A tryptophan flanked by a lysine sits at one edge of this binding site, beside a mostly helical surface rich in leucines and tyrosines. The target is a predicted bacterial transcriptional regulator, or possibly one domain of it.

Target sequence: MQMETITENQKVKVAKKIKKMFGHLDPKFEEYCPIRDVMALASDKWSILIILYLGYFPVIRFNKLKKYVYGISSKVLSERLKNLEADGYIFRKMYPEVPVRVEYGLTDFGHSYLQKLIELTEWVNDYSDVIMRNRKNYKQSI

The binder is a 63-residue miniprotein that lays two helices against the site.

Starting sequence: QSKEEQLVELSKRFLYEMDQIFGGDEEDEEDEESEAAKEAAKFLAASLASRSFMAGMRRILNQ

Modelled complex:
């Protein structure tokens, strides 16, 4: 894969997208940046693993997720599911049965996030020598 | 080995890979260098582990 040259019009479009995403780029406002929270999701192994399973299974119940996600506690799974639902990555659907059946699935936004995460891997594969060189330099500084 | 057991092993491998890359701790040094490099390595590690997980998942589900 080769990177294309970025034109001035494309630079303006990117700047508009960044401004829209952050809402307020003025440092005077003490507003948390939702984009930072989205990027930080990649560091949460529990949330990523949940998203990965929901990407392959259209819907899945809590106990099945807990069984598949090795070592997760019910408390941690519940907390992660609530956070993922609140941020719009997953949906929770309750069926009025006896006992009540609750299922989780990936929203369109959740699918889009997963796709972007994978696209990053493809970009990294194209530039793996650069990444490995930076890792070596980091190890020398420790 | 059942498909369920294979799925559990797949998540165990994913979690192991994430722990190996991040070292299991987050603050052992106050190194002023390369905070950006550390964040990039974390995001890259998550992306690579996710790709490996997906390859494993495809293998299990296509049995």
């Amino acid at each position: 894969m080769q990177m294309e040259t970025i034109t001035e019009n494309q630079k303006v479009k990117v700047a508009k997208k960044i401004k829209k995403m952050f809402g307020h780029l003025d440092p005077k406002f003490e507003e948390y940046c939702p984009i930072r929270d989205v990027m930080a999701l990649a560091s949460d192994k529990w949330s990523i693993l949940i998203i990965l399973y929901l990407g392959y299974f259209p819907v899945i119940r809590f106990n099945k997720l807990k069984k598949y996600v090795y070592g997760i506690s019910s408390k941690v799974l519940s907390e992660r599911l609530k956070n993922l639902e609140a941020d719009g990555y997953i949906f929770r659907k309750m069926y009025p049965e006896v006992p009540v059946r609750v299922e989780y699935g990936l929203t369109d936004f959740g699918h889009s996030y997963l796709q972007k995460l994978i696209e990053l891997t493809e970009w990294v594969n194209d530039y793996s020598d650069v990444i490995m060189r930076n890792r070596k330099n980091y190890k020398q500084s420790i | 080995q059942s498909k369920e057991e294979q799925l559990v092993e797949l998540s165990k491998r994913f979690l192991y890979e994430m722990d190996q890359i991040f070292g299991g701790d987050e603050e052992d040094e106050e190194d002023e260098e390369s905070e950006a490099a550390k964040e990039a390595a974390k995001f890259l590690a998550a992306s690579l582990a996710s790709r490996s997980f997906m390859a494993g998942m495809r293998r299990i589900l296509n049995q």

Every structure and effect described here comes from computer modelling of the interface, not from measurement. Each variant carries one substitution and is compared with the parent, meaning the best design so far.

Q: L15, in the binder's first helix, rests against target K45, W46, L49 and Y70. Does L15Q leave binding increased, decreased or unchanged?

A: Decreased, by prediction, so the parent keeps L15. The variant cannot be placed reliably on the target, leaving its contacts unknown. A polar amide is probably a poor replacement for leucine among these aromatic and aliphatic groups.

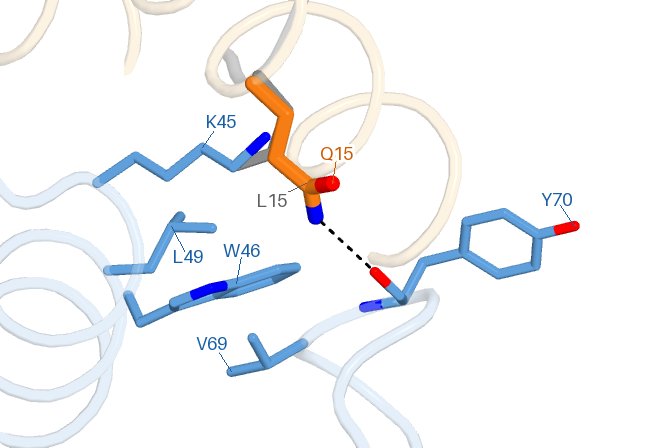
L15Q is shown with the old side chain in gray, the new one in orange, and target K45, W46, L49, V69 and Y70 in blue. Only one of the repeated predictions is pictured each time, with dashes for its possible hydrogen bonds; some don't hold up in repeat predictions, and the text doesn't count them.

Q: S50, in the binder's second helix, lies against target L52. What is the verdict on S50D?

A: Strongly detrimental in the model, and it is dropped. No dependable bound arrangement emerges. The likely cost is burying a negative charge beside a leucine, where nothing replaces the water it must shed.

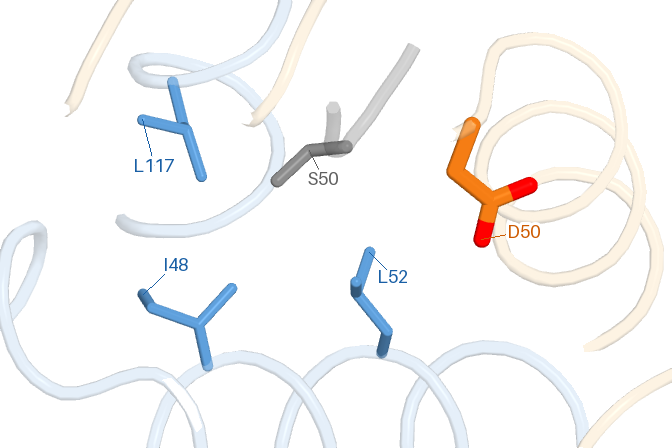
S50D is overlaid on the parent's pose, with target I48, L52 and L117.

Q: V8, in the binder's first helix, touches target Y68 and Y70. Is binding impaired by V8I?

A: Not at all; predicted binding is greatly enhanced, and this variant becomes the parent. I8 contacts target K67 and Y70. Nearby, binder S11 gains a hydrogen bond to target Y53, although binder L7 and S11 lose some packing. The extra carbon may improve the fit and subtly reseat the helix.

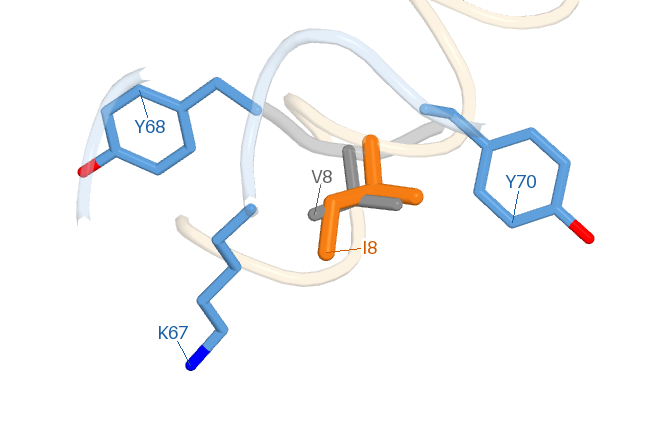
V8I is shown with target K67, Y68 and Y70.

Q: F53, in the binder's second helix, nestles against target L49, L52 and Y53. How should the effect of F53W on binding be classified?

A: As a large predicted decrease, so F53 stays. Tryptophan keeps target L52 and Y53 but trades L49 for Y56. Among other shifts, the salt bridge from binder D19 to target K45 disappears. The larger ring probably cannot settle where phenylalanine does, disturbing the wider interface.

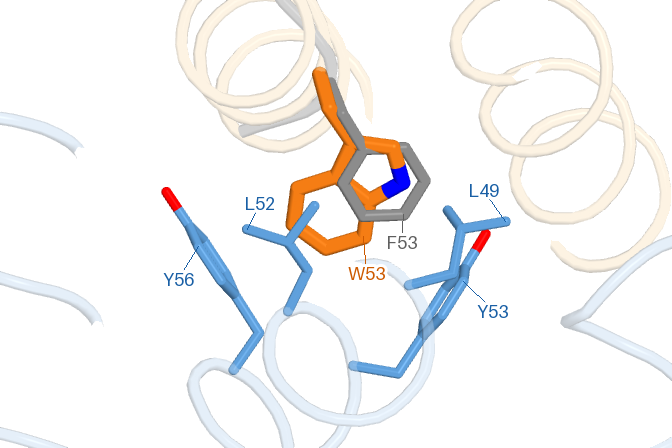
F53W is shown with target L49, L52, Y53 and Y56.

Q: S47, in the binder's second helix, hydrogen-bonds to the backbone of target L117 and T121 and touches L117 and L120. What is the verdict on S47L?

A: Beneficial, as computed, and it is carried forward. Leucine lies against target L117, L120 and T121. Covering this largely nonpolar patch seems to outweigh losing both the serine's hydrogen bonds and the salt bridge from binder D19 to target K45.

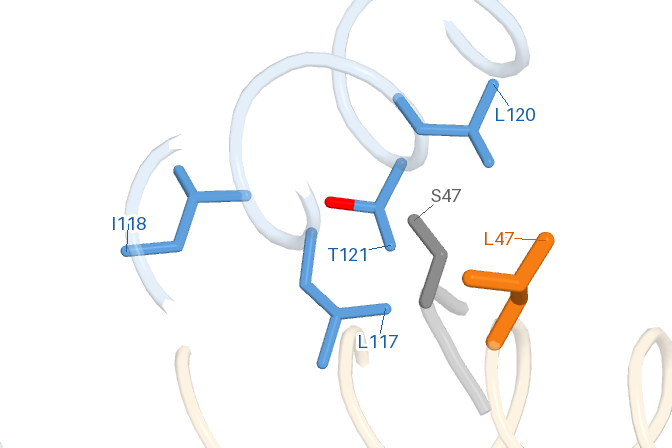
S47L is shown with target L117, I118, L120 and T121.

Q: In the current parent, binder S50 only grazes target I48, L52 and L117. Is binding impaired by S50I?

A: No, it is predicted to be enhanced, making this the new parent. Isoleucine fits against target I48, L52 and T121, while binder M18 gains contact with target S43 and K45. It probably fills a hydrophobic space that serine leaves partly empty, which would also explain why aspartate fares so badly there.

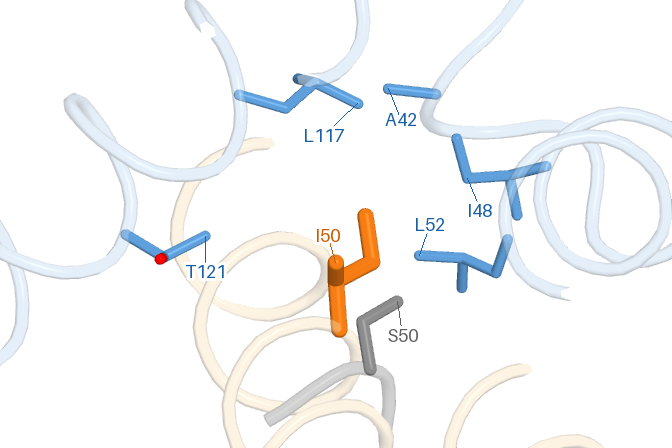
S50I is shown with target A42, I48, L52, L117 and T121.

Q: Binder F53 still sits against target L49, L52 and Y53. With F53S, is binding increased, decreased or unchanged?

A: Decreased in the model, and the parent stands. Serine makes only glancing contact with target L52, presumably leaving a gap where the ring was. Taken with the tryptophan result, this suggests that the position needs hydrophobic bulk of a particular size.

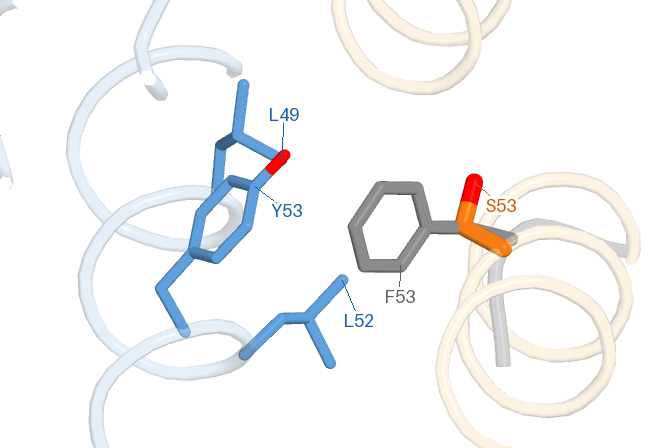
F53S is shown with target L49, L52 and Y53.

Q: R58, late in the binder's second helix, just brushes target Y56. What is the verdict on R58Q?

A: Neutral, by prediction, so R58 remains. Glutamine has equally little contact with target Y56, suggesting that neither the arginine's charge nor its length contributes much here.

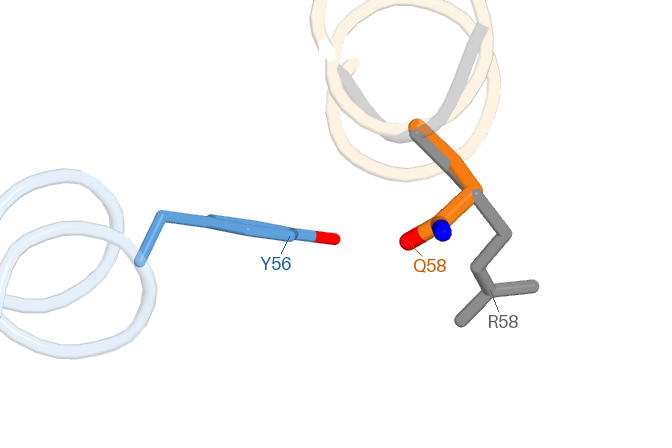
R58Q is shown with target Y56.

Q: Binder I8 leans on target K67 and Y70. Is binding impaired by I8Y?

A: Yes, modelled binding is impaired, and I8 is retained. Tyrosine touches target V69 and Y70 but leaves K67, and binder S11 exchanges its hydrogen bond to target Y53 for one to the backbone of target Y70. The ring may be too bulky for a spot that isoleucine fills better than valine.

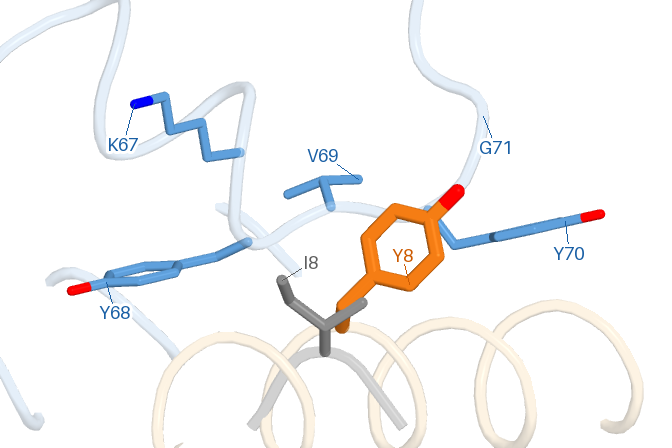
I8Y is shown with target K67, Y68, V69, Y70 and G71.

Q: E33, early in the binder's second helix, has no lasting contact with the target. How does E33Q affect binding?

A: Predicted binding is essentially unchanged, and the parent is kept. Glutamine finds no steady partner either, so the charge here probably matters little. A distant backbone hydrogen bond from binder M54 to target Y56 drops out without evident cost.

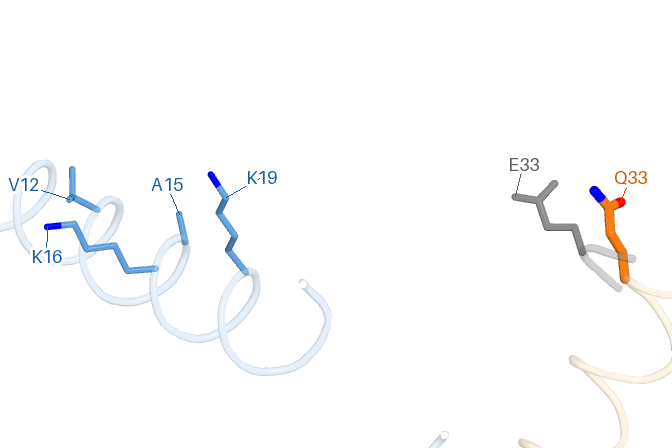
E33Q is shown with target V12, A15, K16 and K19.

Q: M54, in the binder's second helix, contacts target L52, Y56 and I118, and its backbone hydrogen-bonds to that tyrosine. What is the verdict on M54D?

A: Neutral, as computed, and M54 stays. Aspartate hydrogen-bonds to target Y56 and still touches I118, but it loses L52 and sits near the like charge of target E122. A penalty would seem natural, and the contacts do not fully explain its absence.

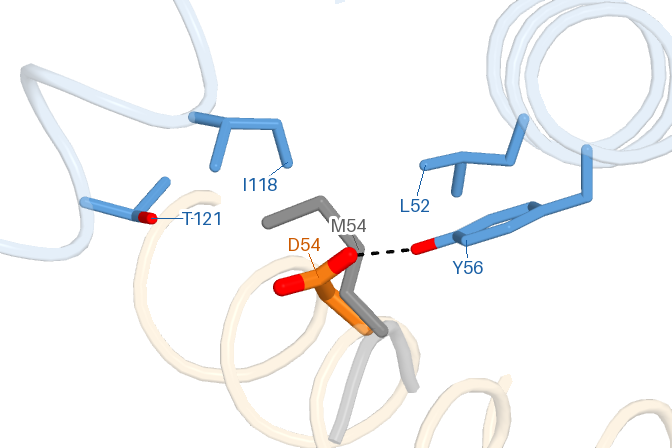
M54D is shown with target L52, Y56, I118 and T121.

Q: F22, at the end of the binder's first helix, touches target S43. Is binding impaired by F22T?

A: No, it is predicted to be preserved, though the substitution is not adopted. Threonine makes no consistent contact, and target L52 is now touched by binder F14 instead of binder M54. A ring resting on a small polar residue probably adds little.

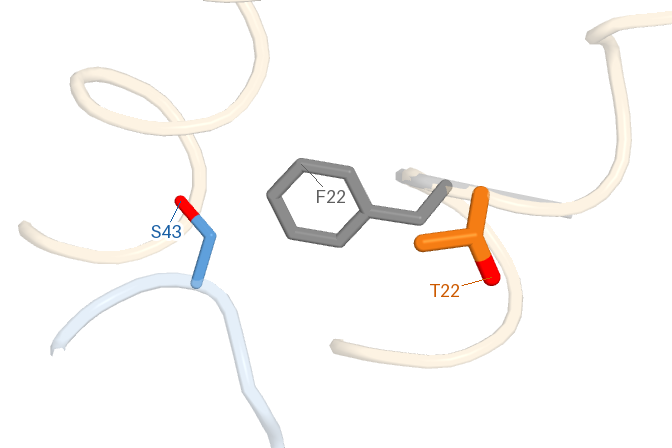
F22T is shown with target S43.

Q: A36, in the binder's second helix, does not steadily engage the target. Does A36E increase binding, decrease it or leave it unchanged?

A: It leaves computed binding about the same, so the parent stands. Glutamate also forms no stable contact, and its charge can presumably stay in water.

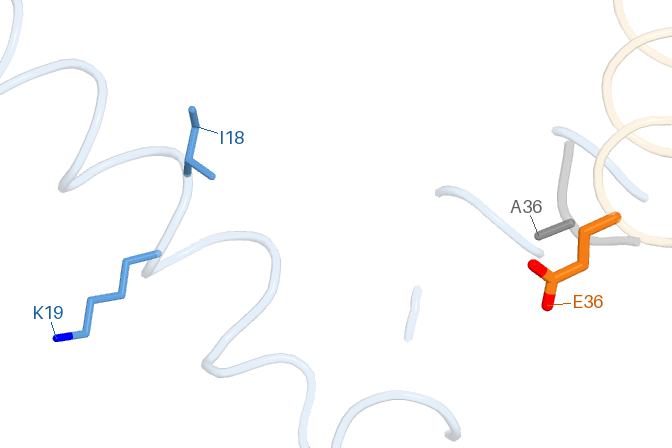
A36E is shown with target I18 and K19.

Q: E32, near the start of the binder's second helix, lacks a regular partner on the target. What is the verdict on E32D?

A: Neutral in the model, and it is not carried forward. The shorter acid likewise stays free of the target, which probably explains the indifference. Binder F43 loses its contact with target A42 with no apparent consequence.

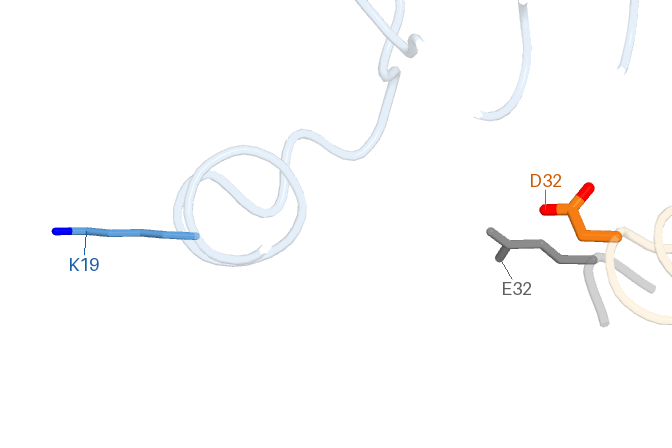
E32D is shown with target K19.

Q: E32A removes the charge from that same unengaged binder position. Is binding impaired?

A: No, it is expected to be preserved, and E32 remains. Alanine makes no lasting contact either, so neither length nor charge appears important here.

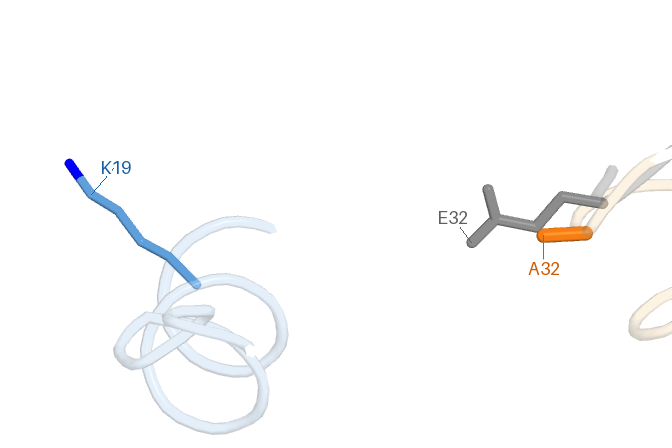
E32A is shown with target K19.

Q: Binder L47 covers target L117, L120 and T121. With L47M, is binding increased, decreased or unchanged?

A: About unchanged, by prediction, so L47 stays. Methionine keeps those contacts and reaches target V124, while binder F43 loses target A42. Either hydrophobic side chain seems able to cover this patch.

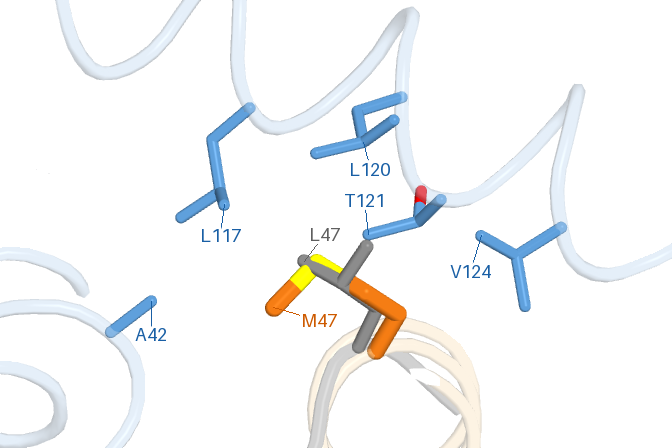
L47M is shown with target A42, L117, L120, T121 and V124.

The best design overall combines V8I, S47L and S50I. It is predicted to bind far better than the starting design, and its interface is modelled with confidence.

Final sequence: QSKEEQLIELSKRFLYEMDQIFGGDEEDEEDEESEAAKEAAKFLAALLAIRSFMAGMRRILNQ

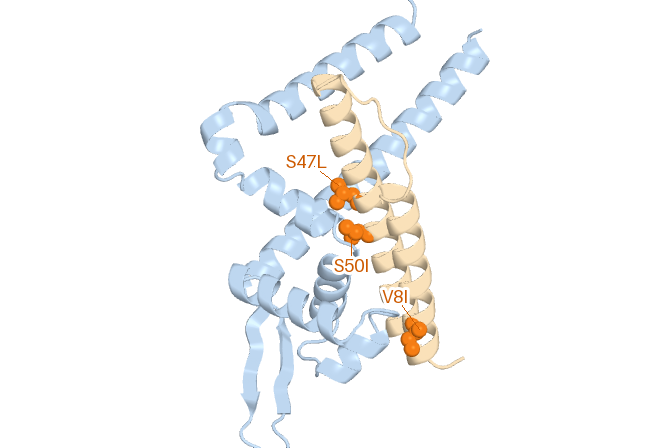
The final complex is shown with the target in pale blue, the binder in pale orange, and the side chains changed by V8I, S47L and S50I as orange spheres.

For this target, the predictions favor hydrophobic side chains of well-matched size on both binder helices. On the first, they favor isoleucine at position 8, against target K67 and Y70, and leucine at 15, beside target W46. On the second, they favor leucine or methionine at 47, over target L117 and L120; isoleucine at 50, against target I48 and L52; and phenylalanine at 53, against target L49, L52 and Y53. Around this core, the model places salt bridges from binder E4 to target K64 and K67, from binder D19 to target K45, and from binder E39 to target R36, though no variant tests them directly.

The predictions argue against polar replacements at binder positions 15 and 53, a negative charge at 50, and oversized rings at 8 and 53. Binder positions 22, 32, 33, 36 and 58, which touch the target lightly or not at all, tolerate the substitutions tried, as does 54 despite its place in the interface.